Designing a minibinder against a Micromonosporaceae carrier domain

A serine at the start of a helix is the signature residue of a carrier domain, the place where such proteins typically receive their phosphopantetheine arm. The target here is a carrier domain-containing protein from Micromonosporaceae, and its sequence may represent just one domain of that protein. The binder is a helical minibinder of 92 residues.

The target sequence is: MQATFAAVAERISVTSGVAVDRLRPETTLKELALDSFLLVEMAVDLQEEFDAIFTQEDLHRVSTVGDLVELLNTTQAADVRARSAANHG

The starting binder is: SRREEERIRARLRFLSDFAGEILEELAREAGGITEDELERLKVAFDMSLMKSVEEGSVLGVVRADPGFKSELQKKIAIRAAEELDKIIEAMQ

Backbone model:
Amino acid sequence: MQATFAAVAERISVTSGVAVDRLRPETTLKELALDSFLLVEMAVDLQEEFDAIFTQEDLHRVSTVGDLVELLNTTQAADVRARSAANHG
Amino acid sequence: SRREEERIRARLRFLSDFAGEILEELAREAGGITEDELERLKVAFDMSLMKSVEEGSVLGVVRADPGFKSELQKKIAIRAAEELDKIIEAMQ
Repeated sequence: MQATFAAVAERISVTSGVAVDRLRPETTLKELALDSFLLVEMAVDLQEEFDAIFTQEDLHRVSTVGDLVELLNTTQAADVRARSAANHG
Repeated sequence: SRREEERIRARLRFLSDFAGEILEELAREAGGITEDELERLKVAFDMSLMKSVEEGSVLGVVRADPGFKSELQKKIAIRAAEELDKIIEAMQ
């Protein structure tokens, strides 16, 4: 399942309380004013919704919502597993 | 179910990676924890979180773990475990 900006923004809106129509790809995660618990809750929710597996290190490299959409699309479980096999092969 | 196990382990590793930041926030809120105590708390909590894979509850493991040496450390760990269990349960 592909992560679209619209789908991701909707999930972020639920967690952060920021209206979905105020979220843009250039919106930073810092602007969302999430404490560590809300950030973790959002990250786990996104991992579950989009079947993505990423680390805290991966998430720390994310600056904007657009970056987060890209992270979700590049870390889907099927894609990560396939890349690992190719790198060893 | 192998895919489910891989997901659960990945989420627990993700939570373990975040545990240090969560514990820092809770320690700052509570006050009275030295940097040495906080570092030991992070190590003890990380070990409890890894044990929770088998037990299904971070809180249950933290409550039983003698590795939390002070009442203040134990209270901080219990608060962190309560929040993490809520997150884990919401994902089931």

All the structures and binding effects that follow are computed, and however reasonable they look, none has been measured. Each design is made from the best one so far, called the template, and is compared with it. The first template is the starting binder, which the prediction cannot place on the target with confidence.

The first design combines Arg3Met and Asp17Leu in the binder's first helix, and it is predicted to impair binding. Both substitutions exchange a charged side chain for a hydrophobic one. With no reliable pose before or after, there are no contacts to explain the result or to divide the blame. The template stays as it is.

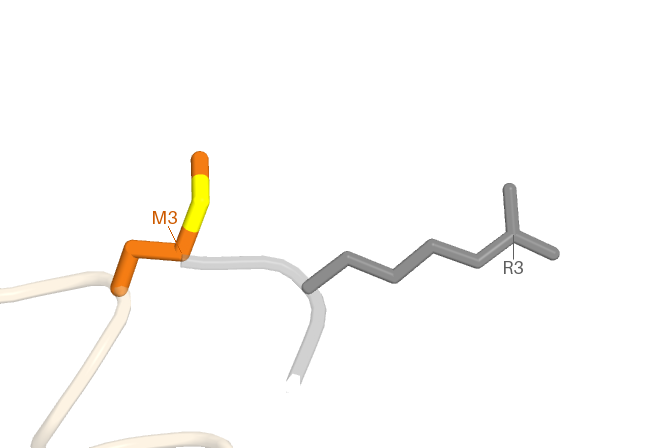
Arg3Met, with the old binder laid onto the new pose and no target residue near enough to draw; in the close-ups, old side chains are gray, new ones orange and target residues blue. These views use one predicted model apiece and draw its polar contacts as dashes; the discussion ignores those that don't recur across predictions.

Ser48Ala in the second helix, together with Glu89Lys in the fourth, is predicted to improve binding. The binder now takes up a defined position on the target, although neither new residue makes a lasting contact with it. Alanine favors a helix more than serine does, and lysine makes the binder less negative against an acidic target. Either could help indirectly, but their effects cannot be separated. This design becomes the template.

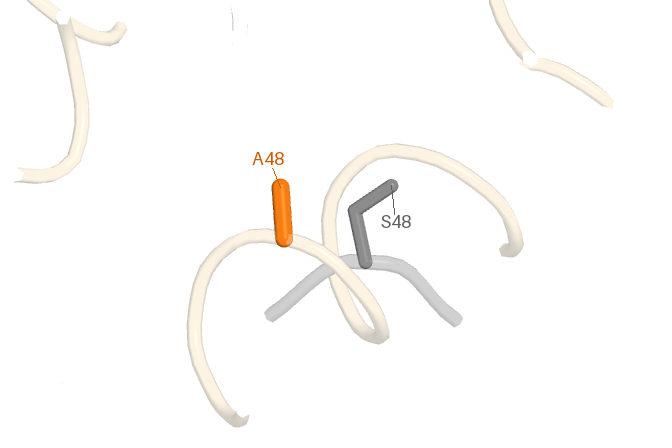
Ser48Ala, with no target residue close enough to be shown.

Ala10Leu, in the first helix, is expected to reduce affinity sharply. In the template, the methyl group of Ala10 rests against Ile53 in a target loop, while with leucine the binder has no dependable pose. A larger hydrophobic group might seem a good partner for isoleucine, but the helix probably lies too close to leave room for one. Alanine stays.

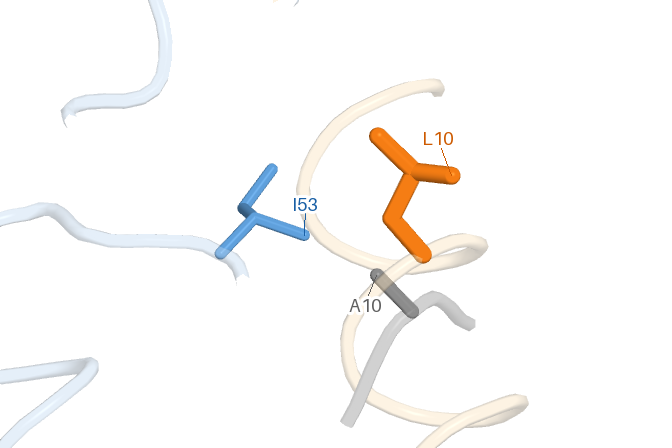
Ala10Leu beside the target's Ile53.

For Arg11Met, at the next position along, the predicted effect is strongly negative. Arg11 lies against the target's Gln47 and Glu48 and forms a hydrogen bond with the backbone of Gln47. Methionine offers a long, flexible chain, but it cannot donate that bond and has no positive charge to suit the neighboring acid. These losses may be why the pose becomes uncertain. The template keeps arginine.

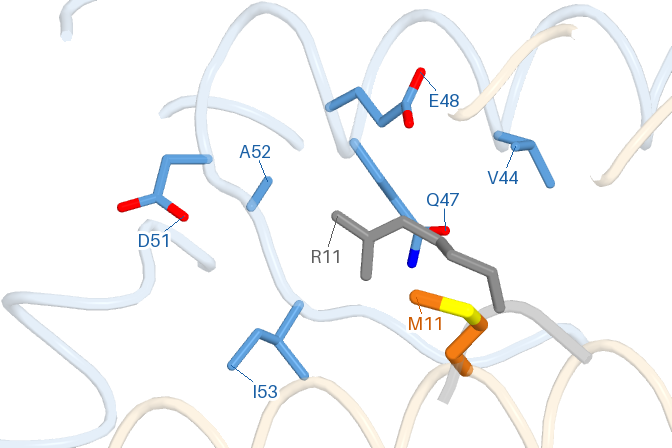
Arg11Met with the target's Val44, Gln47, Glu48, Asp51, Ala52 and Ile53.

Phe18Leu, farther along the same helix, comes out far behind in the prediction. The ring of Phe18 fits against the target's Leu39, Val40, Gln56 and Leu59, a mostly hydrophobic patch. Leucine is also hydrophobic, yet the design carrying it cannot be placed reliably. The patch seems to need the reach and broad face of the ring, and Phe18 is retained.

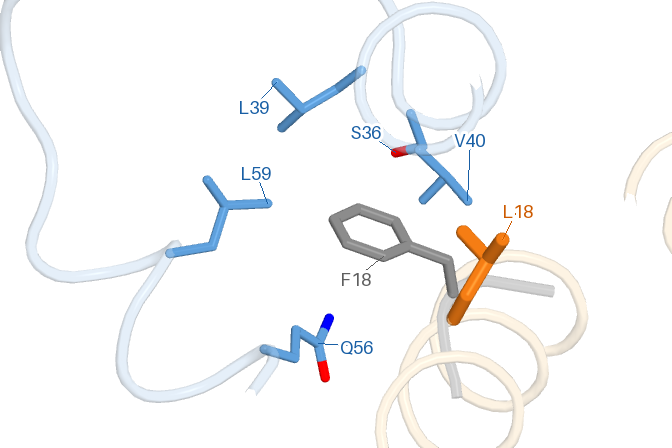
Phe18Leu among the target's Ser36, Leu39, Val40, Gln56 and Leu59.

Glu21Lys, also in the first helix, is predicted to diminish binding greatly. Glu21 sits against the target's Gln56 and His60 and forms hydrogen bonds with them. Lysine reverses the charge and replaces a hydrogen-bond acceptor with a donor, which presumably suits these partners less well. No trustworthy pose remains, and the substitution is dropped.

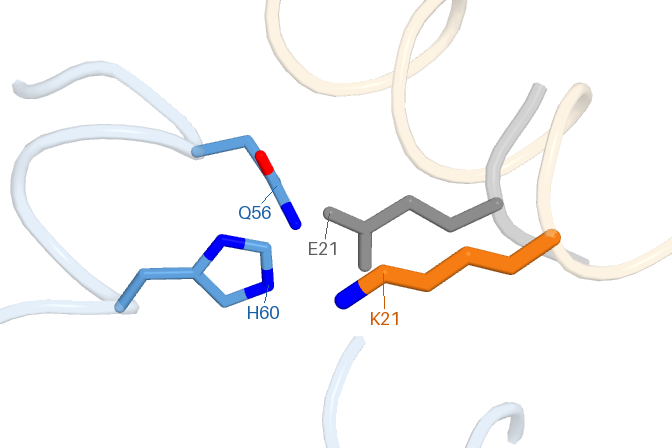
Glu21Lys facing the target's Gln56 and His60.

With Ala10Tyr, the predicted effect is large and negative. The close fit of alanine against the target's Ile53 again gives way to an uncertain pose. Since an aromatic side chain and a branched aliphatic one have the same effect here, size is the likeliest common cause. The template is unchanged.

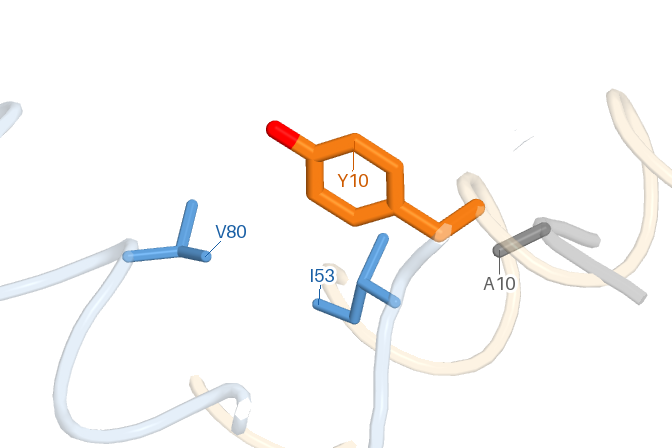
Ala10Tyr with the target's Ile53 and Val80.

Phe14Trp, in the middle of the first helix, is predicted to impair binding severely. Phe14 is surrounded by Ala43, Val44 and Gln47 from a target helix and by Phe54, Thr55 and Gln56 from the stretch that follows it. Tryptophan preserves the aromatic character, but the binder no longer settles in a clear position. A pocket that fits phenylalanine closely may have no space for the larger indole, so even a conservative substitution can be costly. Phe14 stays.

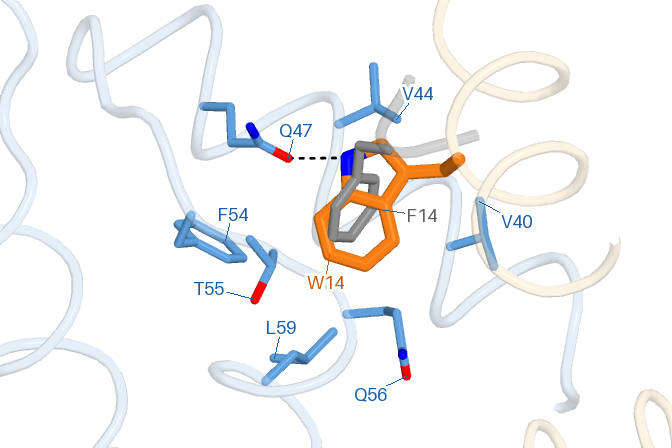
Phe14Trp amid the target's Val40, Val44, Gln47, Phe54, Thr55, Gln56 and Leu59.

Ala80Val, in the binder's fourth helix, is expected to enhance affinity. Alanine only grazes the target's Phe37, whereas valine makes firm contact with the ring, apparently filling a gap with its extra methyl groups. The first helix adjusts too: the backbone of Asp17 gains a hydrogen bond to the target's Gln56, Ile22 meets the target's Ser36, and Phe18 loses touch with the target's Leu39. Compare position 10, where the alanine is already in full contact and seems to have no gap to fill. Val80 is carried forward.

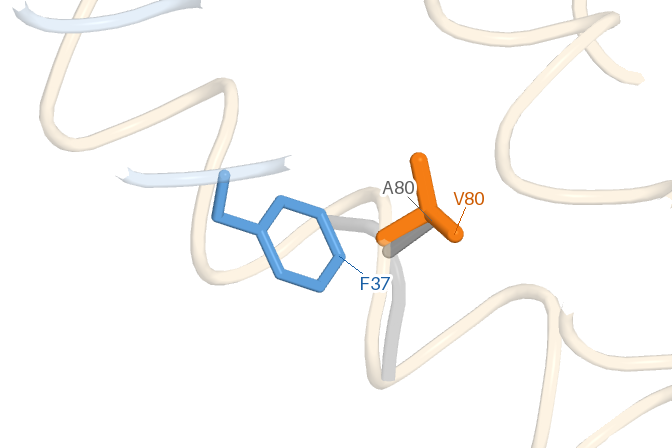
Ala80Val next to the target's Phe37.

Ala90Lys, near the end of the fourth helix, is predicted to boost binding. Alanine makes no consistent contact with the target, but lysine reaches across to form salt bridges with Glu41 and Asp45. These acids lie one turn apart on the same face of a target helix, where a long, positively charged side chain can engage them together. That pairing is the likely source of the gain, and Lys90 joins the template.

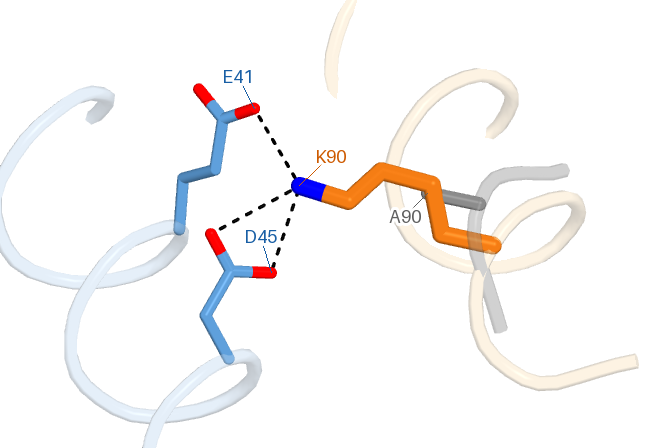
Ala90Lys with the target's Glu41 and Asp45.

Thr34Ser, in the loop after the binder's first helix, is predicted to leave binding about the same. Neither residue has a steady hold on the target, and the substitution keeps the hydroxyl while removing only a methyl group. The template retains threonine.

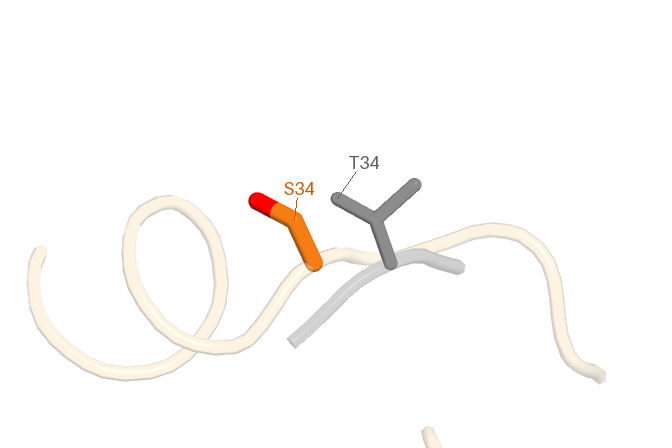
Thr34Ser, with no target residue in drawing range.

Val58Leu, in the third helix, comes out behind in the prediction. Neither side chain is in regular contact with the target, but the interface shifts elsewhere. The binder's Phe14 gains contact with the target's Leu59, and Glu21 settles against the target's Gln56. Meanwhile, the backbone hydrogen bond from the binder's Asp17 to Gln56 disappears, as does the contact between its Met91 and the target's Val44. The larger residue may disturb how the binder's helices fit together, though the contacts do not establish this. Valine is kept.

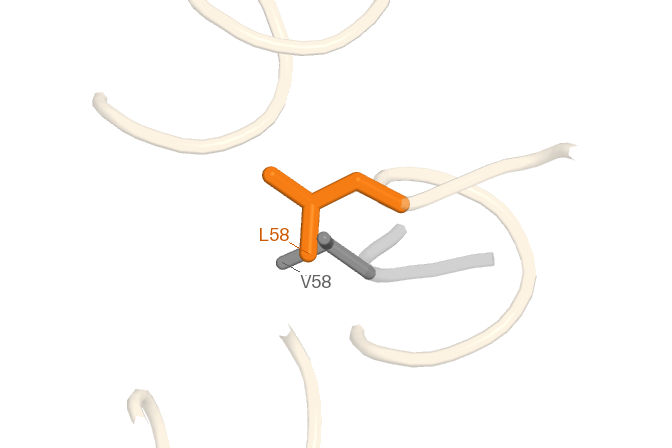
Val58Leu, with no target residue near enough to appear.

For Phe45Met, in the second helix, the predicted effect is positive. Neither the ring nor the methionine that replaces it touches the target consistently, so the contacts do not explain the gain. A flexible side chain might simply pack more comfortably within the binder. Met45 enters the template.

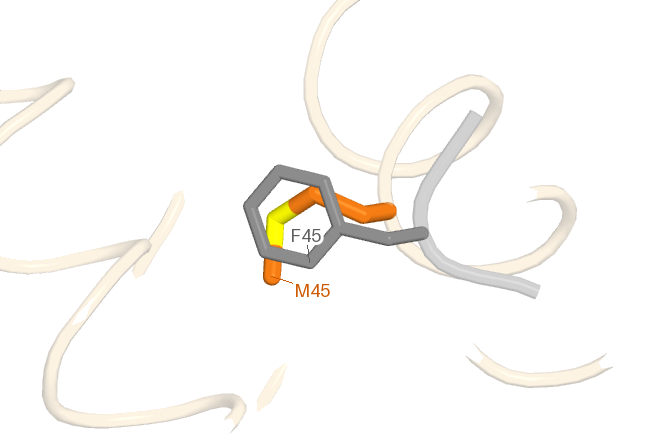
Phe45Met, shown without target residues because none is close.

Asp36Glu, early in the second helix, is expected to have little effect on affinity. It lengthens the side chain while preserving the charge, and neither version engages the target. Aspartate remains in place.

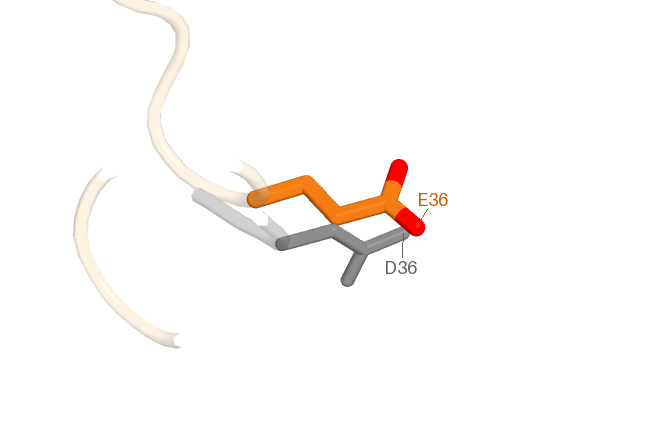
Asp36Glu, with no target residue nearby to draw.

Thr34Ser is tried again, now on the template containing Met45, and it comes out roughly level in the prediction. As before, this loop position has no lasting contact with the target, and the methyl group appears to matter little. The substitution is not adopted.

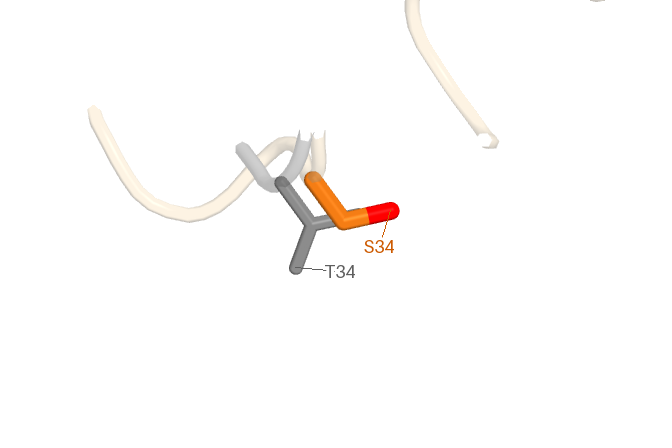
Thr34Ser in the later template, with no target residue close enough to include.

Glu21Asp is predicted to diminish binding. Aspartate keeps the negative charge and still forms hydrogen bonds with the target's Gln56 and His60, so the identity of the partners does not account for the loss. Being shorter by a methylene group, it may reach them with poorer geometry. The template keeps glutamate.

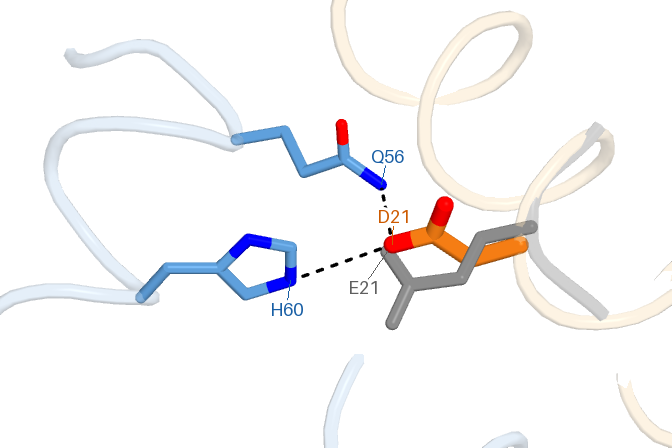
Glu21Asp with the target's Gln56 and His60.

The pair Arg79Met and Glu83Ile, in the fourth helix, is expected to reduce affinity substantially. Both original residues lie against the target's Phe37, a reminder that long charged side chains can also provide packing surface. Ile83 maintains that contact, but Met79 does not. Elsewhere, the binder's Arg11 gains a hydrogen bond to the target's Gln47 and its Lys86 forms a salt bridge with the target's Glu41, while Ala10 comes away from the target's Ile53. Poorer coverage of Phe37 could contribute to the result, but neither substitution is tested alone. Both are discarded.

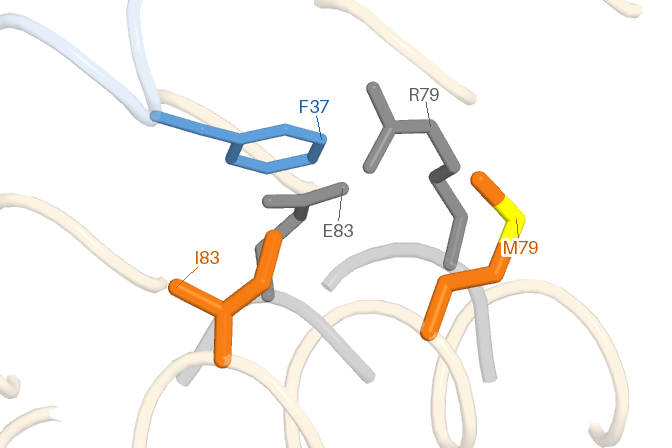
Glu83Ile and Arg79Met around the target's Phe37.

Glu21Lys, repeated on the current template, comes out far behind in the prediction. This time the binder holds a pose, which shows what changes. Lysine lies against the target's His60 and forms a hydrogen bond with it, but the bond to Gln56 is gone. The binder's Asp17 also loses its backbone bond to Gln56, and its Ile22 leaves the target's Ser36. Its Phe18 moves from the target's Leu59 toward Ser36 and Phe37. Taken with the aspartate result, this suggests that both the charge and the length of glutamate help to seat the first helix. Glu21 stays.

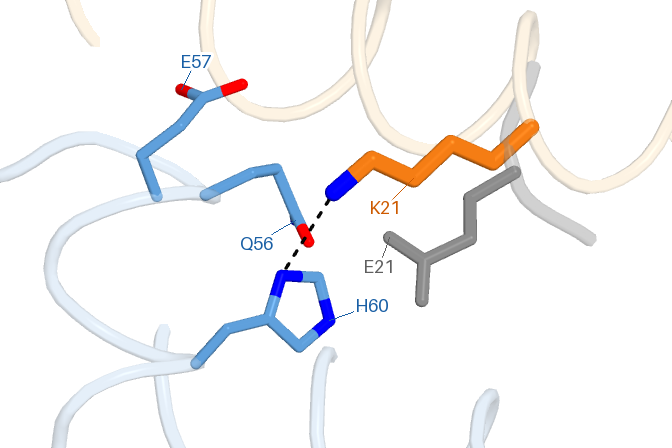
Glu21Lys near the target's Gln56, Glu57 and His60.

The best design overall carries Phe45Met, Ser48Ala, Ala80Val, Glu89Lys and Ala90Lys. It comes out far ahead of the starting binder in the prediction, and its interface is modelled with confidence.

Its sequence is: SRREEERIRARLRFLSDFAGEILEELAREAGGITEDELERLKVAMDMALMKSVEEGSVLGVVRADPGFKSELQKKIAIRVAEELDKIIKKMQ

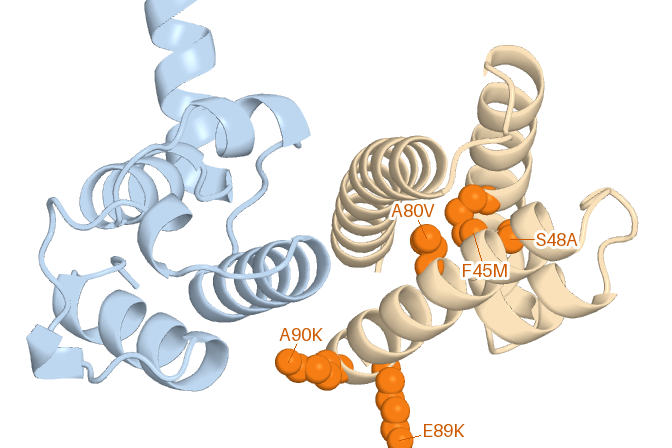
The whole final complex, with the target in pale blue, the binder in pale orange and the side chains that differ from the start as orange spheres.

Against this target, the predictions favor a binder whose first helix fits closely and whose fourth helix covers the adjacent surface. On the first helix, they favor a small residue at position 10 against the target's Ile53, phenylalanine at 14 in the pocket bounded by Ala43, Val44 and Phe54, and phenylalanine at 18 over Val40 and Leu59. Polar contacts flank this core. The binder's Arg11 bonds to the backbone of the target's Gln47 and Ala52 and pairs with Glu48, while a full-length glutamate at 21 engages the target's Gln56 and His60. The final model also pairs the binder's Arg3 with Asp51, Arg7 with Glu48 and Glu25 with Ser36, although no design tests those contacts individually.

On the fourth helix, the predictions favor valine at 80, flanked by Arg79 and Glu83, against the target's Phe37, and lysine at 90 for the target's Glu41 and Asp45. The binder's Ile87 and Met91 add hydrophobic contact with the target's Val44. The predictions argue against bulk at 10, a larger ring at 14, leucine at 18, methionine at 11, a shorter or positive side chain at 21, and hydrophobic replacements at 79 and 83 together. Positions away from the interface deserve care as well, since methionine at 45 is favored and leucine at 58 is not. The clearest opportunities are where a small side chain falls short of a hydrophobic or acidic partner on the target.